Antibody mutations against a Proteus mirabilis glycosyltransferase

The site on this family 2 glycosyltransferase from Proteus mirabilis is largely helical, and it mixes greasy side chains with small polar ones and charges of both signs. An antibody Fv has to cover the nonpolar patches without leaving buried polar groups unpartnered. All structures and outcomes here are computed, so each verdict reflects a modelled interface and no experiment.

Target: MITIITPAFNAEFFLEELYINLKPILSNEISWIIVNDKSTDNTFSMINSLCLRDSNIHGYHLDKNYGPHYARYFGVSKAKTKYIFLLDADDYYTQTALMHLLLLY

Starting Fv: VH: EVKLVESGGGLVKPGGSLKLSCAASGFTFSNYNMSWVRQTPEKRLEWVATINKDGDKIYSLDSVKGRFTFFRDNARNTLYLQMSSLRSEDTAMYFCSRVDADGSLAYWGQGTLVTVSS VL: DVLMTQTPLSLPVGLGDQASISCRSSQSVRFFRNEYLLEWYLQKPGQSPKLLIYKASNRASGVPDRFSGSGSGTDFTLKISRVEAEDLGVYYCFQALHIPQTFGGGTKLEIK

Predicted starting complex, target first:
């Protein structure tokens, strides 16, 4: 029903908190697409580990750094749901608000 | 009850092909990533591949890339492994397993034996 | 590839004894915070492997409390406080973080 889209560039320190916040709401109805914008840190490996372990998480790795707008566009093109939610890795207030709204759903 | 049943194993010559199946029941198959794990005659366990719930992302050993094709039919609750260009080192008992929510492999089938020998 | 080294390879024990099995990884298996993606499996003769411990220290459903896992980083231990006959078989550690995911070579628990 809802696809959450997150562009990721050198996000190894943000991904932990983001996953912890999103994990309770991920389901067959709420999926998470992470688009790796050719990171140079452990973001690549962390995304792959998340995808392998959680069937509601989908990762894509771009072949170079195109910037966050392209990464969001790419993620939207891969979403299969009617509703799209754009969530940046470092937006903790939006993460909290999203969690409360979707748990009420 | 969660049940996984592998089939399709057999004796084949090097360079041959086999298609393994894993029939799933007792859970909503289309909600889970699935893994293949094999056990050699020396009793070593080796993760072979994981396929995501939609069947469009596959993670596998480099040594089987280009020779093994992993796919699933969610309408038939069945996981598949098409093997080709088989080598003696592919001789193993092949298990399928469900990837649970914590990422662990809590449910395994009984396995199907693949023997590659001239 | 992450190499998982188990010791000992064979562990003879008396019934009721404590058993301890070590697993060392060639790279850290630390995921987020203090989560370590290290699992323990038991394979009894003629059976498929059975999950005992996940995330280094969490017992899987139905696993008796005499089984405990500990460790961090690259060094992990499985302990059985009072070995019973049903505990005999081969124990494997498994790292689930790095791709390819990898098993240890196994430790056979047997009666001396």
């Amino acid at each position: 029903m809802i696809t959450i889209i997150t562009p990721a560039f050198n996000a190894e320190f943000f991904l932990e908190e983001l996953y912890i916040n999103l994990k309770p709401i991920l389901s067959n109805e709420i999926s998470w697409i992470i688009v790796n914008d050719k990171s140079t840190d452990n973001t690549f490996s962390m995304i792959n580990s998340l995808c392998l372990r959680d069937s509601n998480i989908h990762g894509y790795h771009l072949d170079k750094n195109y910037g966050p707008h392209y990464a969001r566009y790419f993620g939207v093109s891969k979403a299969k749901t009617k509703y799209i939610f754009l969530l940046d890795a470092d937006d903790y207030y939006t993460q909290t608000a999203l969690m409360h709204l979707l748990l009420l759903y | 009850e969660v049940k996984l049943v592998e089939s399709g194993g057999g004796l084949v010559k090097p360079g041959g092909s086999l298609k393994l199946s894993c029939a799933a029941s007792g859970f909503t198959f289309s909600n889970y990533n699935m893994s293949w794990v094999r056990q050699t005659p020396e009793k070593r366990l080796e993760w072979v591949a994981t396929i995501n719930k939609d069947g469009d992302k596959i993670y596998s050993l480099d040594s089987v890339k280009g020779r093994f094709t992993f796919f699933r039919d969610n309408a038939r609750n069945t996981l598949y492994l098409q093997m080709s260009s088989l080598r003696s080192e592919d001789t193993a008992m092949y298990f399928c397993s469900r990837v649970d929510a914590d990422g662990s492999l809590a449910y395994w089938g009984q396995g199907t034996l693949v023997t590659v020998s001239s | 590839d992450v190499l998982m080294t188990q010791t000992p390879l064979s562990l003879p024990v008396g019934l009721g004894d404590q058993a301890s099995i070590s697993c060392r990884s060639s790279q850290s298996v630390r995921f987020f915070r203090n989560e370590y993606l290290l699992e323990w499996y038991l394979q009894k003769p003629g059976q498929s492997p059975k999950l005992l411990i996940y995330k280094a220290s969490n017992r899987a459903s139905g696993v008796p409390d005499r089984f405990s896992g500990s460790g961090s980083g690259t060094d992990f231990t499985l302990k059985i406080s009072r070995v019973e006959a049903e505990d005999l078989g081969v124990y494997y550690c498994f790292q689930a973080l790095h791709i390819p995911q990898t098993f240890g070579g196994g430790t056979k628990l047997e009666i001396k």

HC and LC mark the binder's heavy and light chains, numbered sequentially along each chain. Every variant is built on, and compared with, the current lead, initially the starting Fv.

The first variant combines HC T50→S and HC K53→L. The threonine rests on target L52, while the lysine lies against target S55 and hydrogen-bonds to N56. The pair is predicted to bind worse. Neither replacement keeps a steady contact, plausibly because serine lacks threonine's methyl group and leucine cannot donate the hydrogen bond.

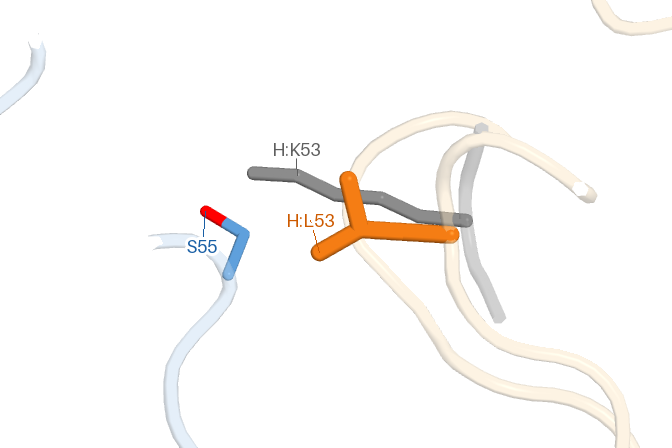
HC K53→L near target S55, with the old binder overlaid on the new pose; the old side chain is gray, the new one orange and target residues blue. Here and below, any dashes link polar atoms that lie close in one sampled model; the text counts only contacts that most of the models share.

HC N31→T comes with HC Y59→A. The asparagine hydrogen-bonds to target N28 and, through backbone, to S55; the tyrosine covers target N48 and L52. Computed binding goes down sharply. The Fv can no longer be placed reliably, so lost hydrogen bonds and lost ring surface remain only possible explanations.

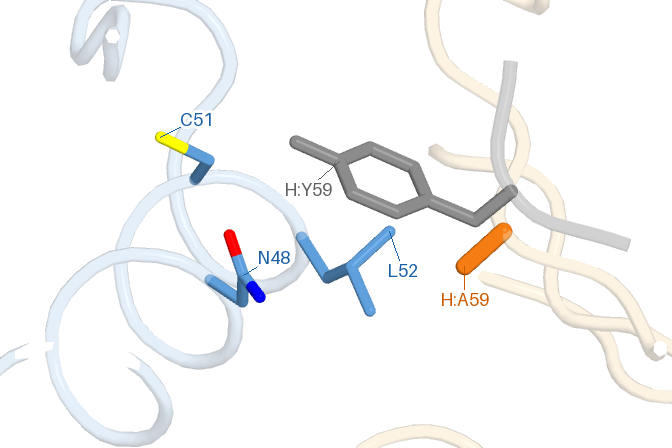
HC Y59→A with target N48, C51 and L52.

Next are HC N33→Y and HC D100→G. HC N33 hydrogen-bonds to the backbone of target C51 and L52, whereas the aspartate only grazes target R53. This variant is a far poorer predicted binder. Its position on the target is uncertain. A bulky ring may not fit where a small amide meets the backbone, though glycine could also loosen CDR-H3.

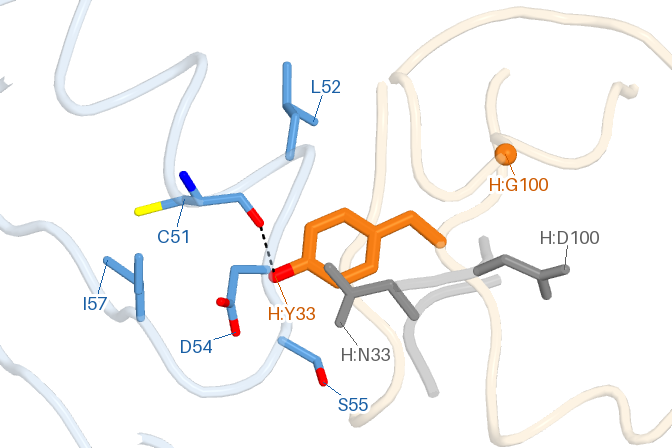
HC N33→Y and HC D100→G with target C51, L52, D54, S55 and I57.

LC Q101→Y replaces a CDR-L3 glutamine that just brushes target L52. Predicted affinity rises, and this becomes the current lead. The tyrosine also only brushes L52, and HC T50 loses its hold on that residue, so the contacts do not explain the gain.

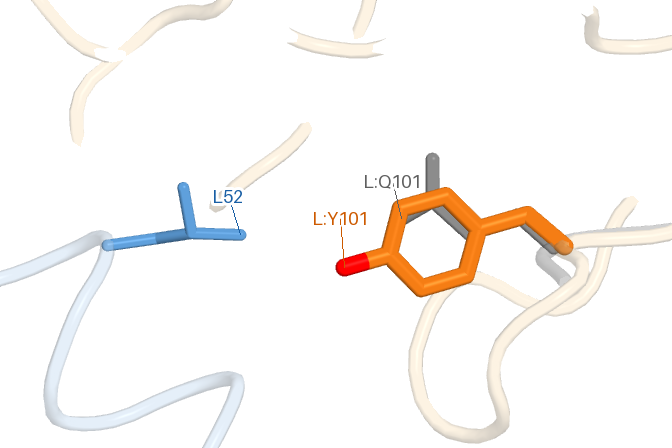
LC Q101→Y beside target L52, with the old binder overlaid on the new pose.

LC F32→L alters a CDR-L1 ring lying against target E16, Y19 and M46. The mutation is expected to hurt. Leucine keeps E16 and Y19 but misses M46, and a new salt bridge from LC R30 to target E16 does not compensate. The larger, flat ring probably spans the two helices better.

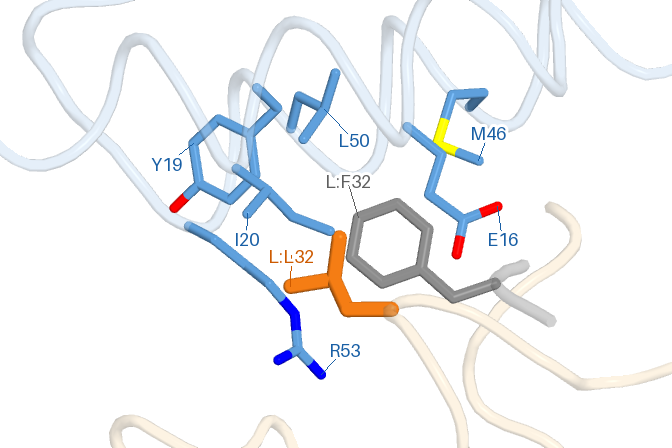
LC F32→L with target E16, Y19, I20, M46, L50 and R53.

LC L97→M changes a CDR-L3 leucine that touches target S45. Predicted affinity falls steeply. Methionine adds contact with target M46 and a backbone hydrogen bond to S49, but the Fv moves, and LC R30 and LC H98 lose target N42 and S45, respectively. The rearrangement may cost more than the local gains return.

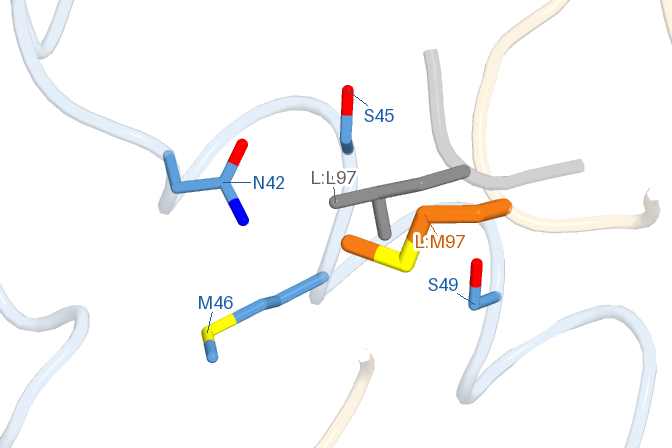
LC L97→M with target N42, S45, M46 and S49.

HC D54→R is paired with LC F31→V. The aspartate skims target S55, and the phenylalanine lies across target M46, S49, L50 and R53. Computed binding goes down. In a displaced pose, the arginine meets target H58 and K80, while valine leaves the ring's patch and touches only target E16. Repulsion from K80 and valine's short reach could both contribute.

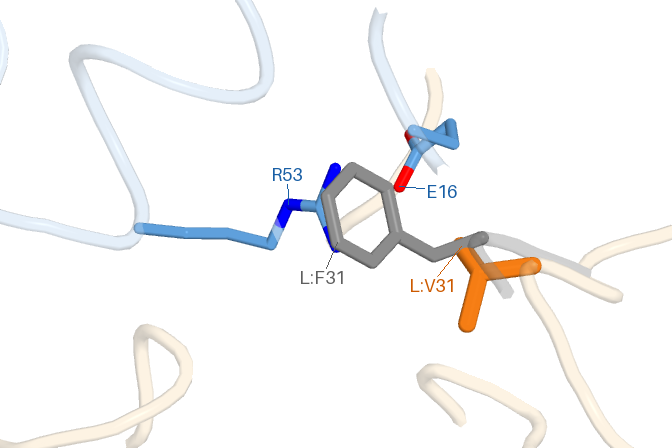
LC F31→V with target E16 and R53, the old binder overlaid on the new pose.

LC F31→M and LC L97→F revisit the ring over target M46, S49, L50 and R53 and the leucine at target S45. The result is a better predicted binder, and both mutations enter the current lead. Methionine retains the old ring's partners, while the new phenylalanine spreads over target N42, S45 and M46. A rigid ring may suit this spot better than a flexible chain, but neither mutation is tested alone.

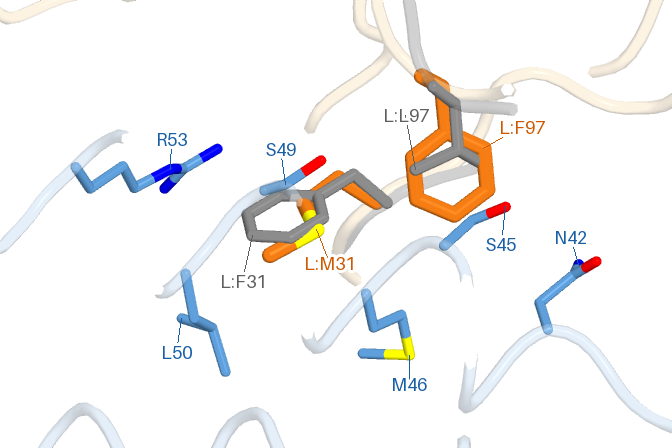
LC F31→M and LC L97→F with target N42, S45, M46, S49, L50 and R53.

HC Y59→N and LC Y101→W replace tyrosines that both now touch target L52, the HC one also reaching N48. Predicted affinity is about level, so the current lead stays. Asparagine keeps only L52, tryptophan extends to target R53, and as the Fv resettles LC M31 loses target S49 and R53. Gains and losses may cancel.

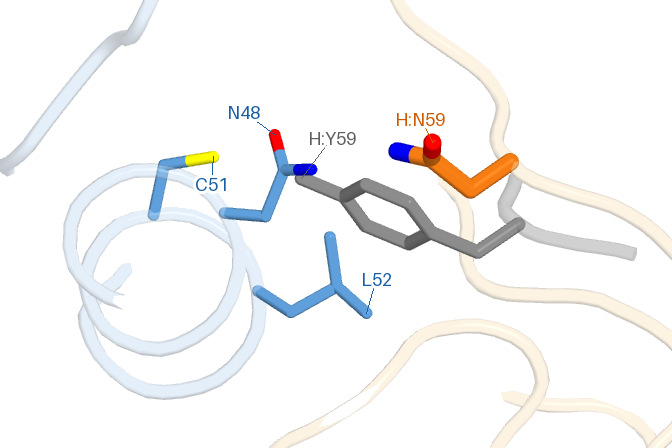
HC Y59→N with target N48, C51 and L52.

HC N33→Y returns, now with LC F97→N. The HC asparagine hydrogen-bonds to the backbone of target L52, and the LC ring covers target N42, S45 and M46. This variant is predicted to bind much worse. No dependable pose emerges. Both variants with HC Y33 end this way, which casts suspicion on it, although removing the LC ring may matter too.

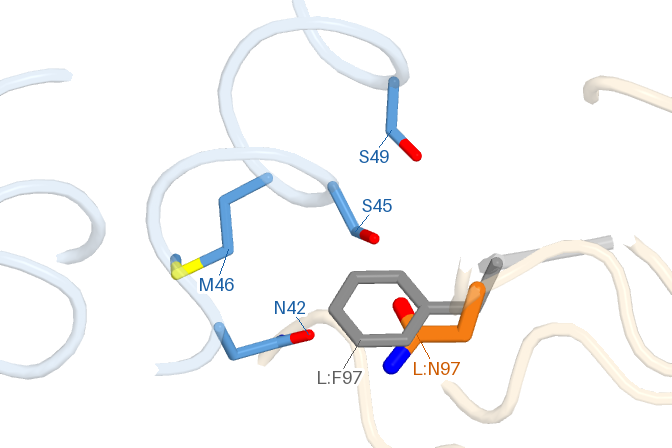
LC F97→N with target N42, S45, M46 and S49.

LC I99→R and LC Y101→N change residues touching target N48 and L52, respectively. Together they are expected to hurt. Arginine still meets N48, but asparagine has no lasting partner, and HC Y59 slips off N48. Uncovering part of the nonpolar L52 is one likely cost, and crowding by arginine may be another.

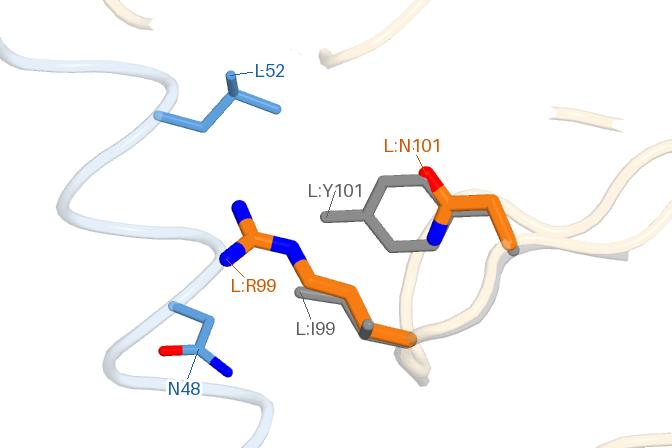
LC I99→R and LC Y101→N with target N48 and L52.

HC Y59→W enlarges the ring over target N48 and L52. Computed binding is essentially unchanged, and tyrosine is kept. Tryptophan touches only L52, as asparagine does at this position, suggesting that the N48 contact is dispensable.

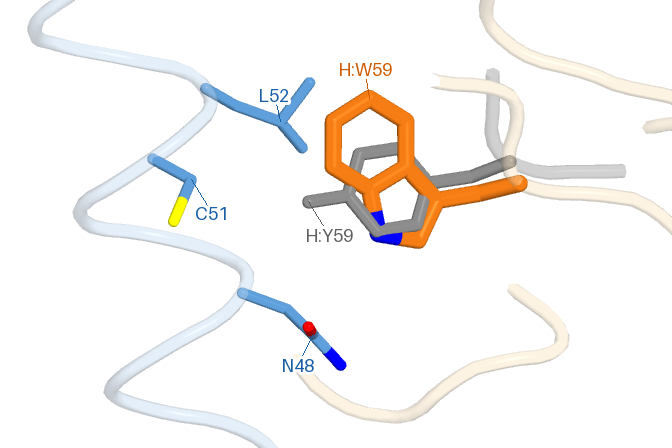
HC Y59→W with target N48, C51 and L52.

HC D54→M accompanies LC F32→Y. The aspartate has no consistent partner, while the phenylalanine sits against target E16, Y19 and M46. Predicted affinity falls a long way. The Fv's placement becomes unreliable, leaving the cause open. The added hydroxyl may fit poorly between the helices, but HC D54 is also replaced in an earlier unfavorable variant.

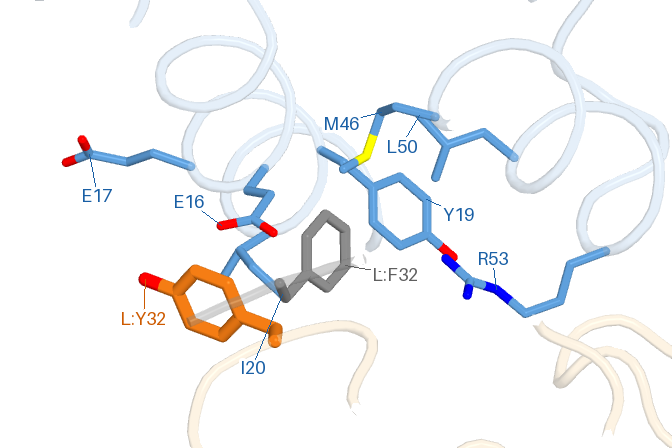
LC F32→Y with target E16, E17, Y19, I20, M46, L50 and R53.

HC K57→L and LC E35→R replace a lysine hydrogen-bonded to the backbone of target I57 and a glutamate salt-bridged to target R53. Computed binding goes down heavily. Leucine rests against target C51, and arginine finds no stable contact. Both polar links disappear, and a positive charge near R53 is probably unwelcome, though the two effects cannot be separated.

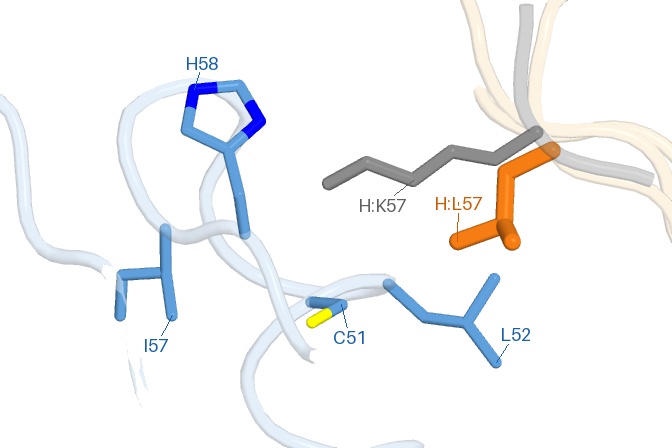
HC K57→L with target C51, L52, I57 and H58.

HC G103→M and LC I99→T change a CDR-H3 glycine with no regular target contact and an isoleucine against target N48. The variant is predicted to bind better and becomes the current lead. Methionine reaches target L52, HC T50 regains it, and threonine lightly touches target F44 and N48. Fuller burial of L52 is a plausible reason, although the smaller threonine may also help.

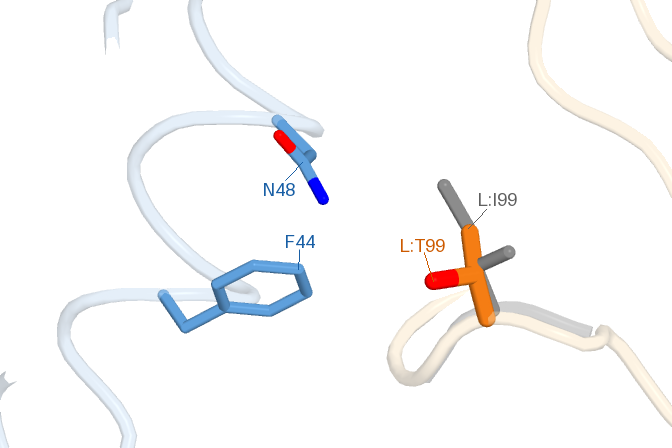
LC I99→T with target F44 and N48.

This last lead is the best design overall, a far better predicted binder than the start, with a confidently modelled interface. It carries HC G103→M together with LC F31→M, L97→F, I99→T and Q101→Y.

Final Fv: VH: EVKLVESGGGLVKPGGSLKLSCAASGFTFSNYNMSWVRQTPEKRLEWVATINKDGDKIYSLDSVKGRFTFFRDNARNTLYLQMSSLRSEDTAMYFCSRVDADMSLAYWGQGTLVTVSS VL: DVLMTQTPLSLPVGLGDQASISCRSSQSVRMFRNEYLLEWYLQKPGQSPKLLIYKASNRASGVPDRFSGSGSGTDFTLKISRVEAEDLGVYYCFQAFHTPYTFGGGTKLEIK

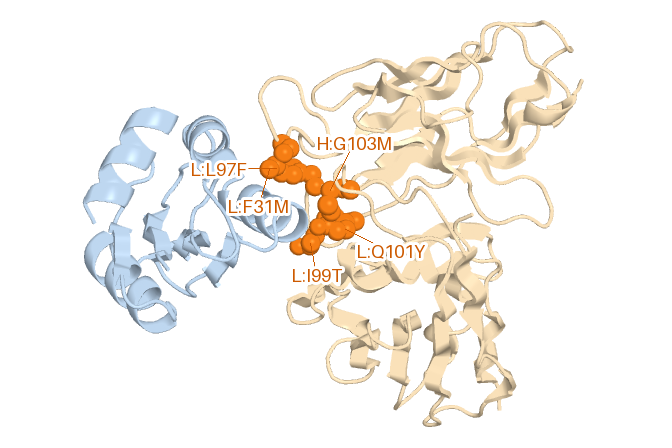
The whole final complex, with the target pale blue, the binder pale orange and side chains that differ from the start as orange spheres.

The predictions favor nonpolar cover on two parts of this target. Around target L52, that means HC T50, HC M103 and a residue larger than alanine at HC 59, with an aromatic nearby at LC 101. Around target M46, it means phenylalanine at LC 32 and LC 97 and a long nonpolar side chain at LC 31. The best model also keeps its polar anchors: HC N33 and HC K57 to the target backbone, LC R33 to target E16, LC H98 to target S45, and the acidic LC E35 to target R53.

The clearest substitutions to avoid are leucine at LC 32 and methionine at LC 97, each unfavorable on its own. Paired mutations also argue, less directly, against tyrosine at HC 33 or LC 32, valine at LC 31, and positive charges near target R53 or K80.